Designing a nanobody against a helix-turn-helix domain protein

The starting design is a nanobody modelled against a helical patch and neighbouring loops of a helix-turn-helix domain protein. All structures and binding effects described here come from computation, not from experiment.

Target sequence: MDKEIFVQNIKIYCALKGVKPTVACRESGVGTSFISDINRGQIPSVAKVQQLAQYLGCTVSDLLGETKAADQPAGSQDMFMELYKSLPPDRQLKAYLELLNLRGKE

Starting nanobody: QVQLVESGGALVQPGGSLRLSCAASGFTSDDRVERWYRQAPGKEREWVAGMISSRGITSYEDSVKGRFTISRDDARNTVYLQMNSLKPEDTAVYYCNVEQGRQYWGQGTQVTVSS

Co-folded model of the target and the binder:
């Protein structure tokens, strides 16, 4: 776990929810020293990381900064690409042309 | 002068869909945080969704995950909330919020989900 990335992601998702990181740590139940302990080199428990992620409306993977693994789809974009790739090549081309048409030119 | 104007609130039946719009003007860059909140009668205002669209990052309150989608149309400078599978407990005044240095709020738009 890269602690600088982890702490930065906590701050990003706090910003999305419009709360200060200290408020998020208190309200999620992980404790107000959670971030400072991590900055001092403490490794957080998985349970606390999950509590904070749930409070912030994201996943443990989002906080850790992990790239989505090929075997663990995590969002609608991944599901779209899986569906698209399952189409025969002629239908893939048709889908691509429809997306170009919907995008328009401005 | 920064302004936010919500629209799209309506009365819908359970299971229905709505798209809320928040037209933004007066912002000087794309690097901002866009959010939706809602407030039901007699309750505190609650966060629903947030986005940093310049970074492609979104998050949602648990009760709306999979049903609501926050997005932005950069050409129109408009933030959207697509609401699907609406439930009576989604009934509230919905507020657009944008943060860029300061926080800015819209006036709110009423969503009522009732049979």
């Amino acid at each position: 776990m890269d602690k600088e990335i982890f702490v930065q992601n906590i701050k990003i998702y706090c910003a999305l929810k419009g709360v200060k990181p200290t408020v998020a740590c208190r309200e999620s139940g992980v404790g107000t020293s959670f971030i400072s302990d991590i900055n001092r080199g403490q490794i957080p428990s998985v349970a606390k990381v999950q509590q904070l992620a749930q409070y912030l409306g994201c996943t443990v993977s989002d906080l850790l900064g992990e790239t989505k693994a090929a075997d663990q789809p995590a969002g609608s974009q991944d599901m779209f690409m899986e569906l698209y790739k399952s189409l025969p090549p002629d239908r893939q081309l048709k889908a691509y042309l429809e997306l170009l048409n919907l995008r328009g030119k401005e | 002068q920064v302004q936010l104007v919500e629209s799209g609130g309506a009365l819908v039946q359970p299971g229905g869909s709505l798209r809320l719009s928040c037209a933004a003007s007066g912002f000087t860059s794309d690097d901002r945080v866009e959010r939706w909140y809602r407030q039901a009668p007699g309750k505190e205002r609650e966060w629903v969704a947030g986005m940093i669209s310049s970074r492609g990052i979104t998050s949602y309150e648990d009760s709306v995950k999979g049903r609501f989608t926050i997005s932005r149309d950069d050409a129109r400078n408009t933030v959207y909330l697509q609401m699907n599978s609406l439930k009576p407990e989604d009934t509230a005044v919905y507020y657009c919020n944008v943060e860029q240095g300061r926080q800015y709020w819209g006036q709110g738009t009423q969503v009522t989900v009732s049979s």

Numbering runs sequentially along each chain, not by an antibody scheme. The binder's Val33 (CDR1), Trp47 (framework), Ile52 and Ile57 (both CDR2) gather around target Leu16. Arg35 in CDR1 hydrogen-bonds to the target backbone at Ala15 and Leu16, and Trp47 at Leu16. Ile57 also meets target Ile12 and Tyr13, while the binder's Ser59 rests against target Tyr13 and Gly57. Every replacement below is in the binder.

1. Would you expect Gly50→Glu, Ile52→Thr and Ile57→Pro to destabilise the complex? Yes, it is predicted to be far less stable, with no reliable pose. All three CDR2 positions originally lie by target Leu16. Adding charge and trimming hydrocarbon around a leucine may be costly, but the effects cannot be separated.

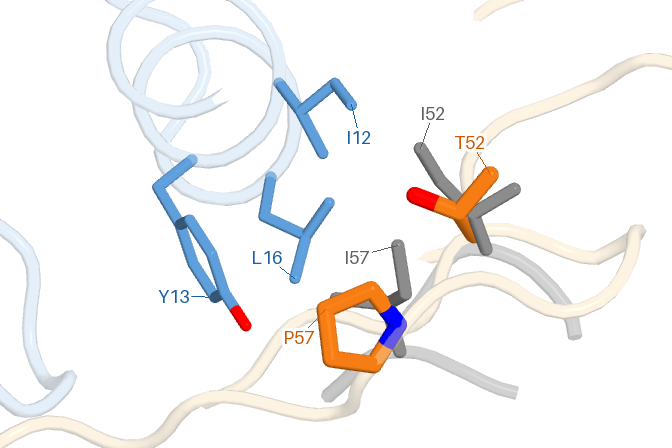
Ile57→Pro and Ile52→Thr overlaid on the earlier pose by target Ile12, Tyr13 and Leu16, with old side chains gray, new ones orange and target residues blue. Here and below, any dashes link polar atoms that lie close in one sampled model; a bond that most other predictions lack is treated as absent in the text.

2. Where does a design with Val33→Ile, Arg55→Leu and Ile57→Arg rank against the start? Above it in predicted binding, so all three replacements carry forward. Ile33 reaches target Ala15 as well as Leu16. In CDR2, Leu55 packs against target Ile12, which arginine only grazed. Arg57 gives up Leu16, keeps Ile12 and Tyr13, and hydrogen-bonds to target Asn9. Better nonpolar fit and the new bond may both contribute.

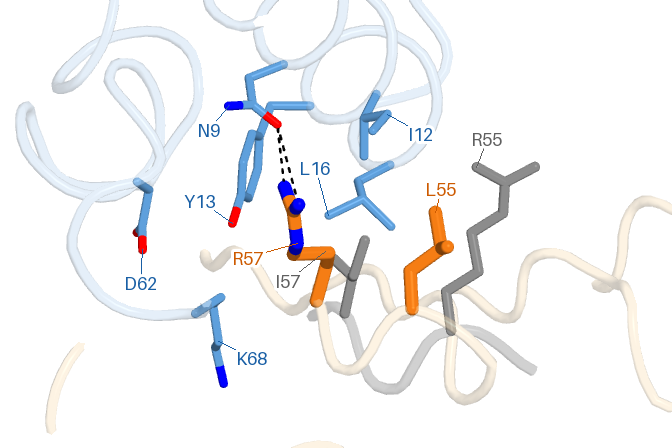
Ile57→Arg and Arg55→Leu with target Asn9, Ile12, Tyr13 and Leu16.

3. Do Ile33→Gln, Met51→Tyr and Ser59→Val undermine the best design so far? Yes, predicted binding falls steeply and no dependable pose emerges. Glutamine puts a polar group where Ile33 met target Ala15 and Leu16. Tyrosine adds bulk at a CDR2 position that only skimmed Leu16, and valine removes Ser59's hydroxyl. Any could be responsible.

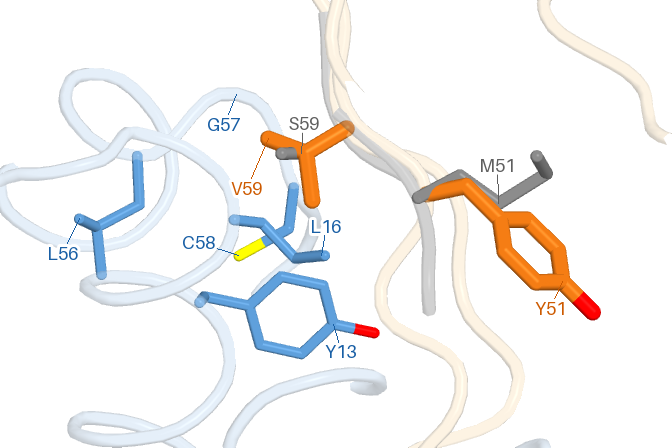
Ser59→Val and Met51→Tyr overlaid on the earlier pose by target Tyr13, Leu16 and Gly57.

4. Are Ile33→Val, Arg35→Phe and Gly56→Tyr bad news for binding? Yes, the prediction is much worse, with no trustworthy placement. Phenylalanine cannot make Arg35's hydrogen bonds to the target backbone, a plausible cause. However, position 33 also shrinks, and Gly56, a CDR2 residue without steady contact, gains a ring.

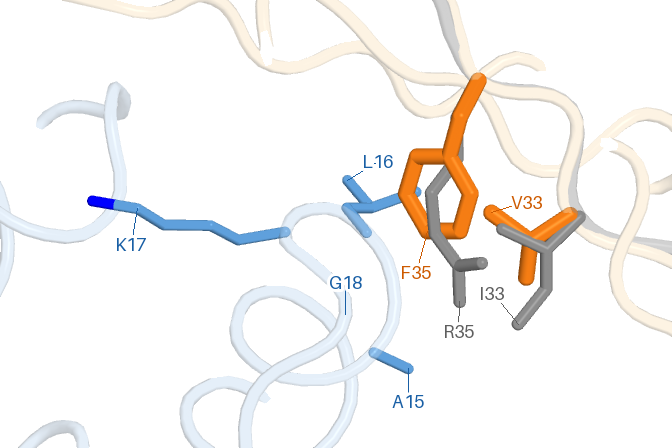
Arg35→Phe and Ile33→Val overlaid on the earlier pose by target Ala15, Leu16, Lys17 and Gly18.

5. What does Arg57→Ile alone do to affinity? Predicted affinity drops sharply, and no convincing pose remains. Isoleucine cannot supply the hydrogen bond to target Asn9. Yet the starting design docks with Ile57, so that loss is probably only part of the explanation.

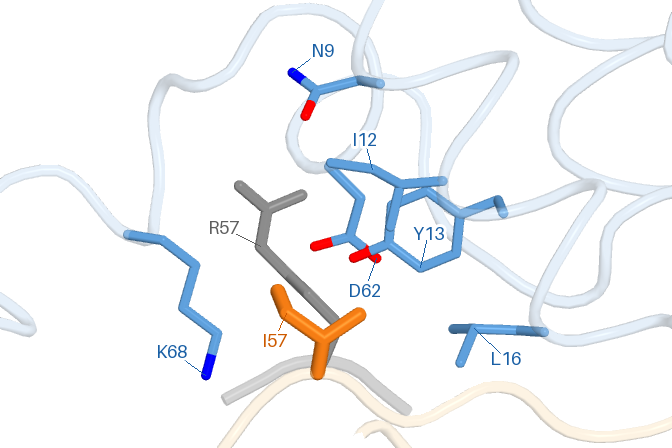
Arg57→Ile overlaid on the earlier pose by target Asn9, Ile12, Tyr13 and Leu16.

6. Is Arg57→Ile together with Thr58→Ser and Glu99→Asp likely to loosen the complex? Yes, predicted stability is lower. The pose shifts: Ile57 lies against target Tyr13 and Leu16 without the Asn9 bond, and Leu55 leaves target Ile12. Position 58 in CDR2 still only brushes the target, and position 99 in CDR3 has no steady contact either way. Their contacts do not explain why this design fares less badly than Ile57 alone.

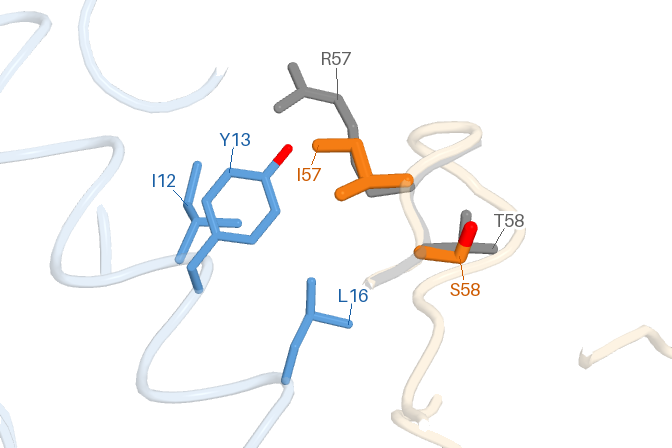
Arg57→Ile and Thr58→Ser in the new pose, with target Ile12, Tyr13 and Leu16.

7. How should Arg57→Pro be ranked against the best design so far? About level in predicted binding, so Arg57 stays. The binder shifts, setting proline against target Tyr13 and Leu16 and losing both the Asn9 bond and Leu55's contact with target Ile12. That bond is therefore not indispensable. Proline's rigid ring may compensate, though the contacts closely resemble those of the preceding design.

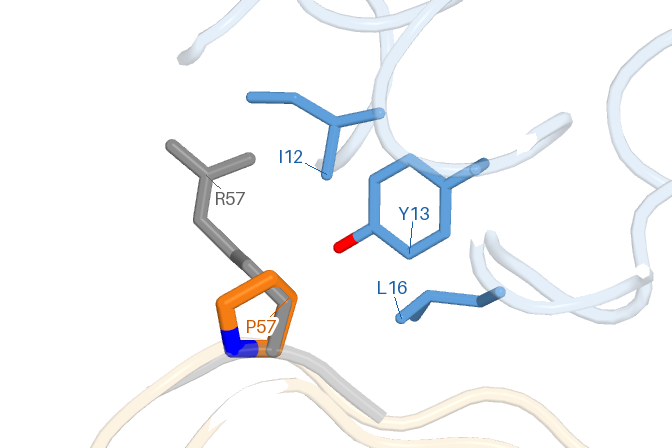
Arg57→Pro in the new pose, with target Ile12, Tyr13 and Leu16.

8. Do Gly50→Leu, Gly56→Arg and Ser59→Pro weaken the existing fit? Yes, the computed result is far poorer, with no settled pose. Two glycines gain large side chains, one beside target Leu16, and proline constrains the backbone where Ser59 met target Tyr13 and Gly57. Crowding or distortion of CDR2 could explain it.

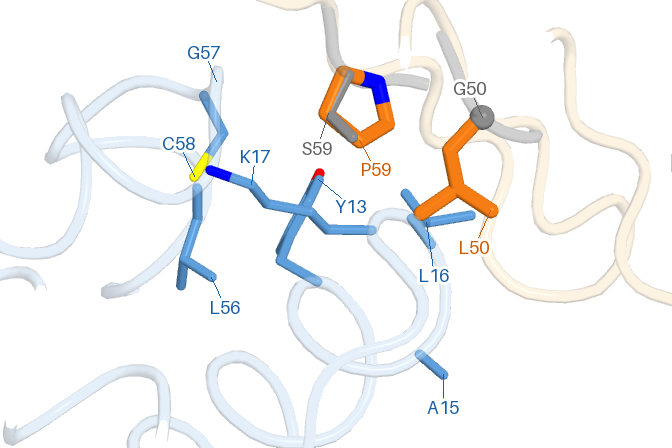
Ser59→Pro and Gly50→Leu overlaid on the earlier pose by target Tyr13, Leu16 and Gly57.

9. Does Arg35→Tyr spell trouble for binding? Yes, predicted binding suffers badly, leaving no reliable pose. Arg35 bonds to the backbone of target Ala15 and Leu16 and lies against Gly18, where a helix gives way to a loop. Helix ends expose carbonyl oxygens that suit arginine's positive, hydrogen-donating tip. Tyrosine's hydroxyl is apparently no substitute.

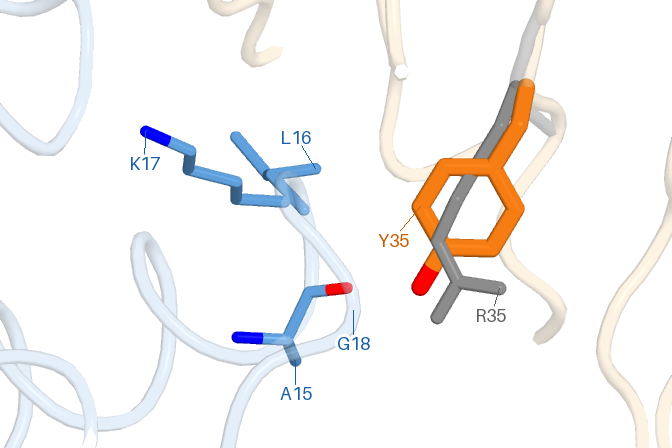
Arg35→Tyr overlaid on the earlier pose by target Ala15, Leu16, Lys17 and Gly18.

10. How does affinity respond to Arg35→Leu, Gly50→Tyr and Gly56→Asp? It is predicted to fall a long way, and the binder cannot be placed with confidence. Leucine forfeits Arg35's hydrogen bonds, tyrosine may crowd target Leu16, and aspartate adds charge to CDR2. Their separate costs are unknown.

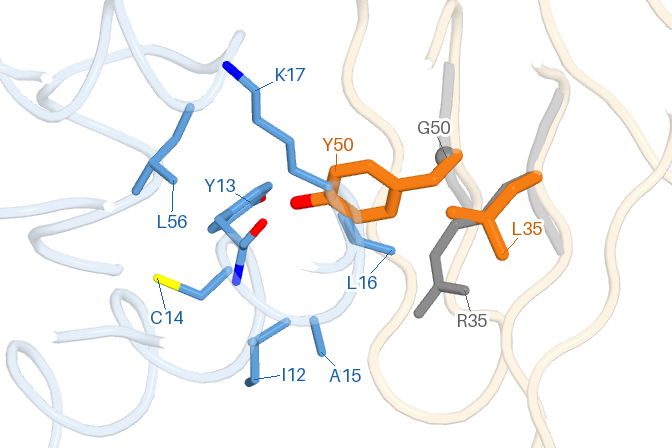
Arg35→Leu and Gly50→Tyr overlaid on the earlier pose by target Ala15, Leu16 and Lys17.

11. Should Leu55→Ile make the complex less stable? No, predicted stability is about the same, and Leu55 is kept. Both side chains pack against target Ile12, suggesting that either branched hydrocarbon suits this spot. Elsewhere, the binder's Asp62 gains a hydrogen bond to target Gln54, while Ile33 loses contact with target Leu16.

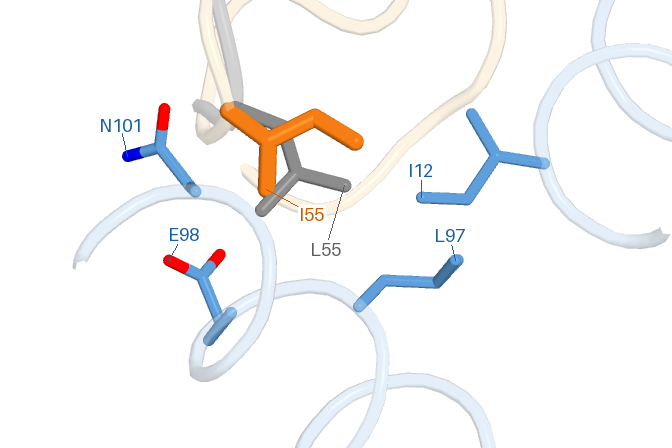
Leu55→Ile in the new pose, with target Ile12, Leu97, Glu98 and Asn101.

12. Where do Arg35→Glu, Arg57→Val and Ser59→Arg place the design? Far below the best design so far in predicted binding, without a credible pose. Glutamate reverses the charge facing the target's backbone oxygens, valine cannot bond to target Asn9, and arginine adds bulk beside target Tyr13 and Gly57. Each is a possible liability.

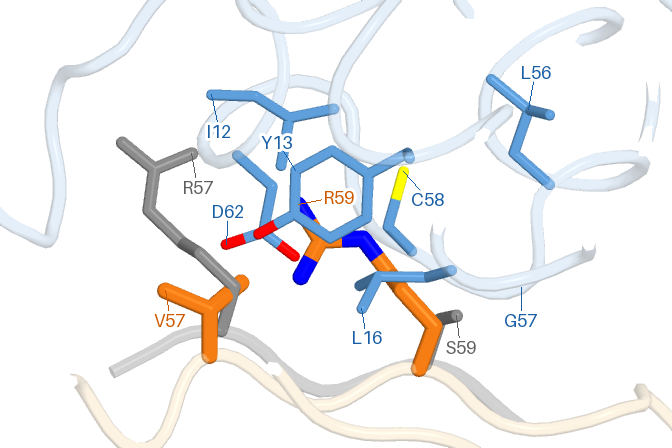
Ser59→Arg and Arg57→Val overlaid on the earlier pose by target Ile12, Tyr13, Leu16 and Gly57.

13. Does Arg57→Leu erode what already works? Yes, modelled binding is weaker. Leucine loses the bond to target Asn9 and only grazes Ile12, Tyr13 and Leu16. The binder's Ile33 also leaves Leu16, and Ser59 leaves target Gly57. Unlike proline, leucine seems to offer little packing in exchange.

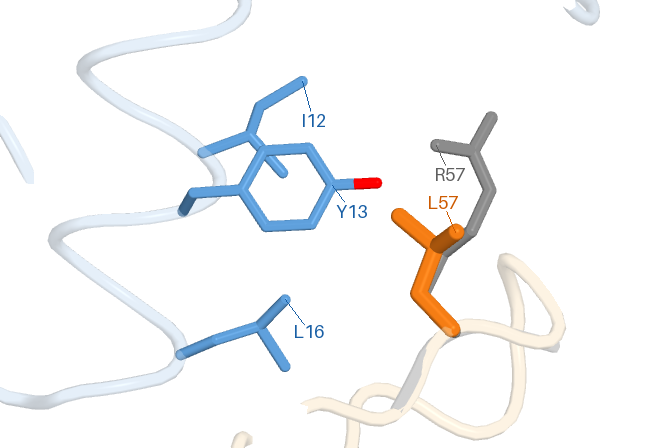
Arg57→Leu in the new pose, with target Ile12, Tyr13 and Leu16.

14. Is Gly50→Thr bad news for binding? Yes, predicted binding is far weaker, and no pose is dependable. Glycine makes only a glancing contact with target Leu16, so its value may lie in leaving room or permitting a particular backbone shape. Either would fit the poor results of designs carrying glutamate, leucine or tyrosine here.

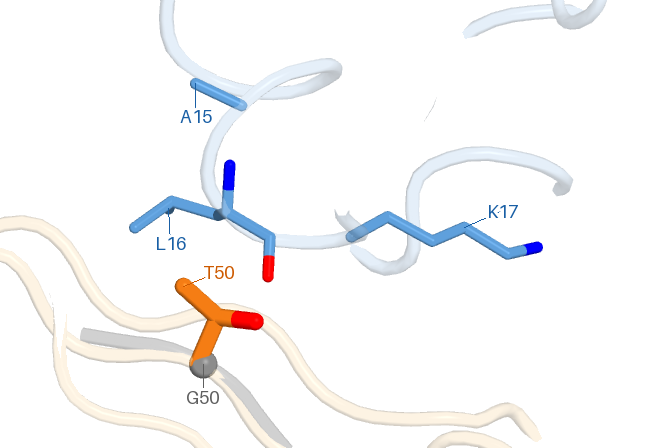
Gly50→Thr overlaid on the earlier pose by target Ala15, Leu16 and Lys17.

15. What effect do Arg35→Tyr, Arg57→Lys and Thr58→Glu have on affinity? A large predicted decrease, with no clear docking position. Lysine keeps the positive charge near target Asn9, and glutamate adds a negative one where Thr58 skimmed target Tyr13 and Leu16. Since Tyr35 is very damaging alone, little can be learned about the other two.

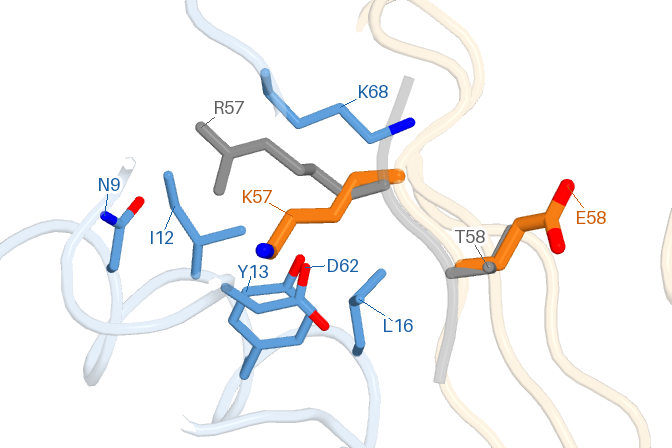
Arg57→Lys and Thr58→Glu overlaid on the earlier pose by target Asn9, Tyr13 and Leu16.

16. Would you expect Ile52→Lys to destabilise the complex? No, it is predicted to be more stable, and this becomes the best design so far. Isoleucine packed against target Leu16, whereas lysine hardly reaches it, and Ile33 loses its Leu16 contact too. The contacts do not account for the gain.

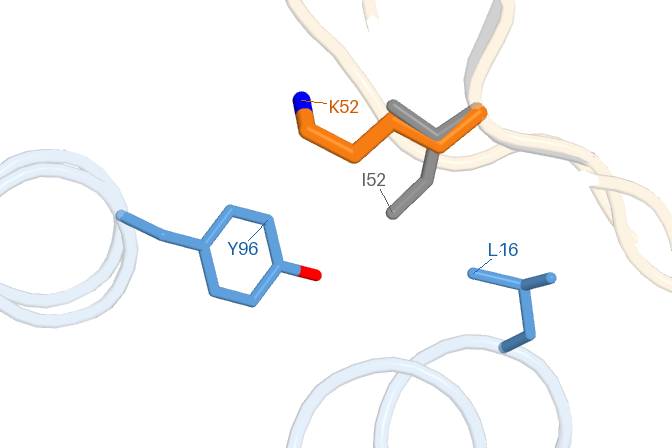
Ile52→Lys in the new pose, with target Leu16 and Tyr96.

17. How does adding Thr28→Leu, Ser59→Lys and Gly101→Tyr rank against the Lys52 design? Far lower in predicted binding, with no reliable pose. Thr28 in CDR1 and Gly101 in CDR3 had no steady contact, while Ser59 nestled against target Tyr13 and Gly57. A long, charged lysine may fit poorly there, although the other replacements could disturb their loops.

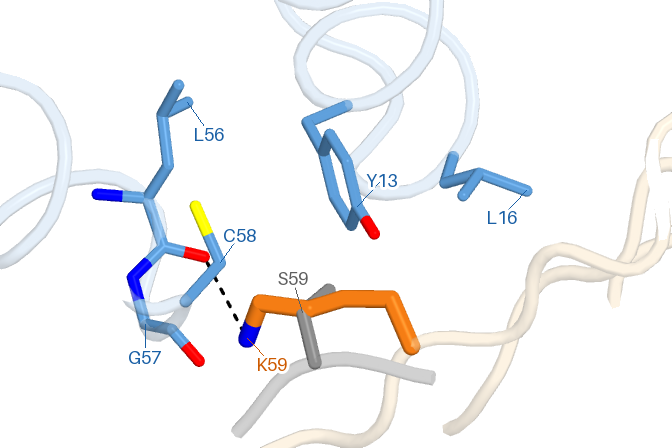
Ser59→Lys with target Tyr13, Leu56, Gly57 and Cys58.

The best overall is design 16, carrying Val33→Ile, Ile52→Lys, Arg55→Leu and Ile57→Arg. Its predicted binding is far better than the start's, with moderate confidence in the interface.

Final nanobody: QVQLVESGGALVQPGGSLRLSCAASGFTSDDRIERWYRQAPGKEREWVAGMKSSLGRTSYEDSVKGRFTISRDDARNTVYLQMNSLKPEDTAVYYCNVEQGRQYWGQGTQVTVSS

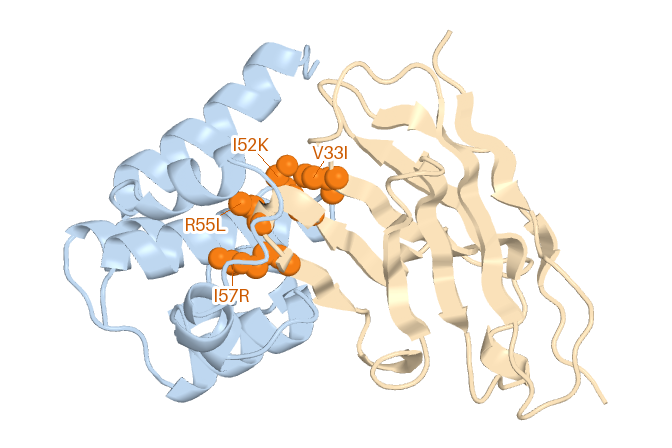
The final complex, with the target pale blue, the binder pale orange and side chains that differ from the start as orange spheres.

Against this target, the predictions favor hydrogen bonds to exposed backbone, flanked by nonpolar packing. The binder's Arg35, Tyr37 and Trp47 bond to the target backbone from Ala15 to Lys17, and Trp47 also packs against target Leu16, Lys17 and Leu56. The binder's Tyr60 and Lys65 meet target Gly57. These framework residues are never varied, so their importance is inferred from contacts.

The favored binder keeps arginine at 35 and glycine at 50. It has isoleucine at 33 against target Ala15, leucine or isoleucine at 55 against target Ile12, and lysine rather than isoleucine at 52. Position 57 prefers arginine, reaching target Asn9 and Tyr13, or proline in a shifted pose. The predictions argue against replacing Arg35, enlarging Gly50, or putting isoleucine or leucine at 57. Keeping Gly56 and Ser59 also looks prudent, although they are only ever replaced alongside other residues.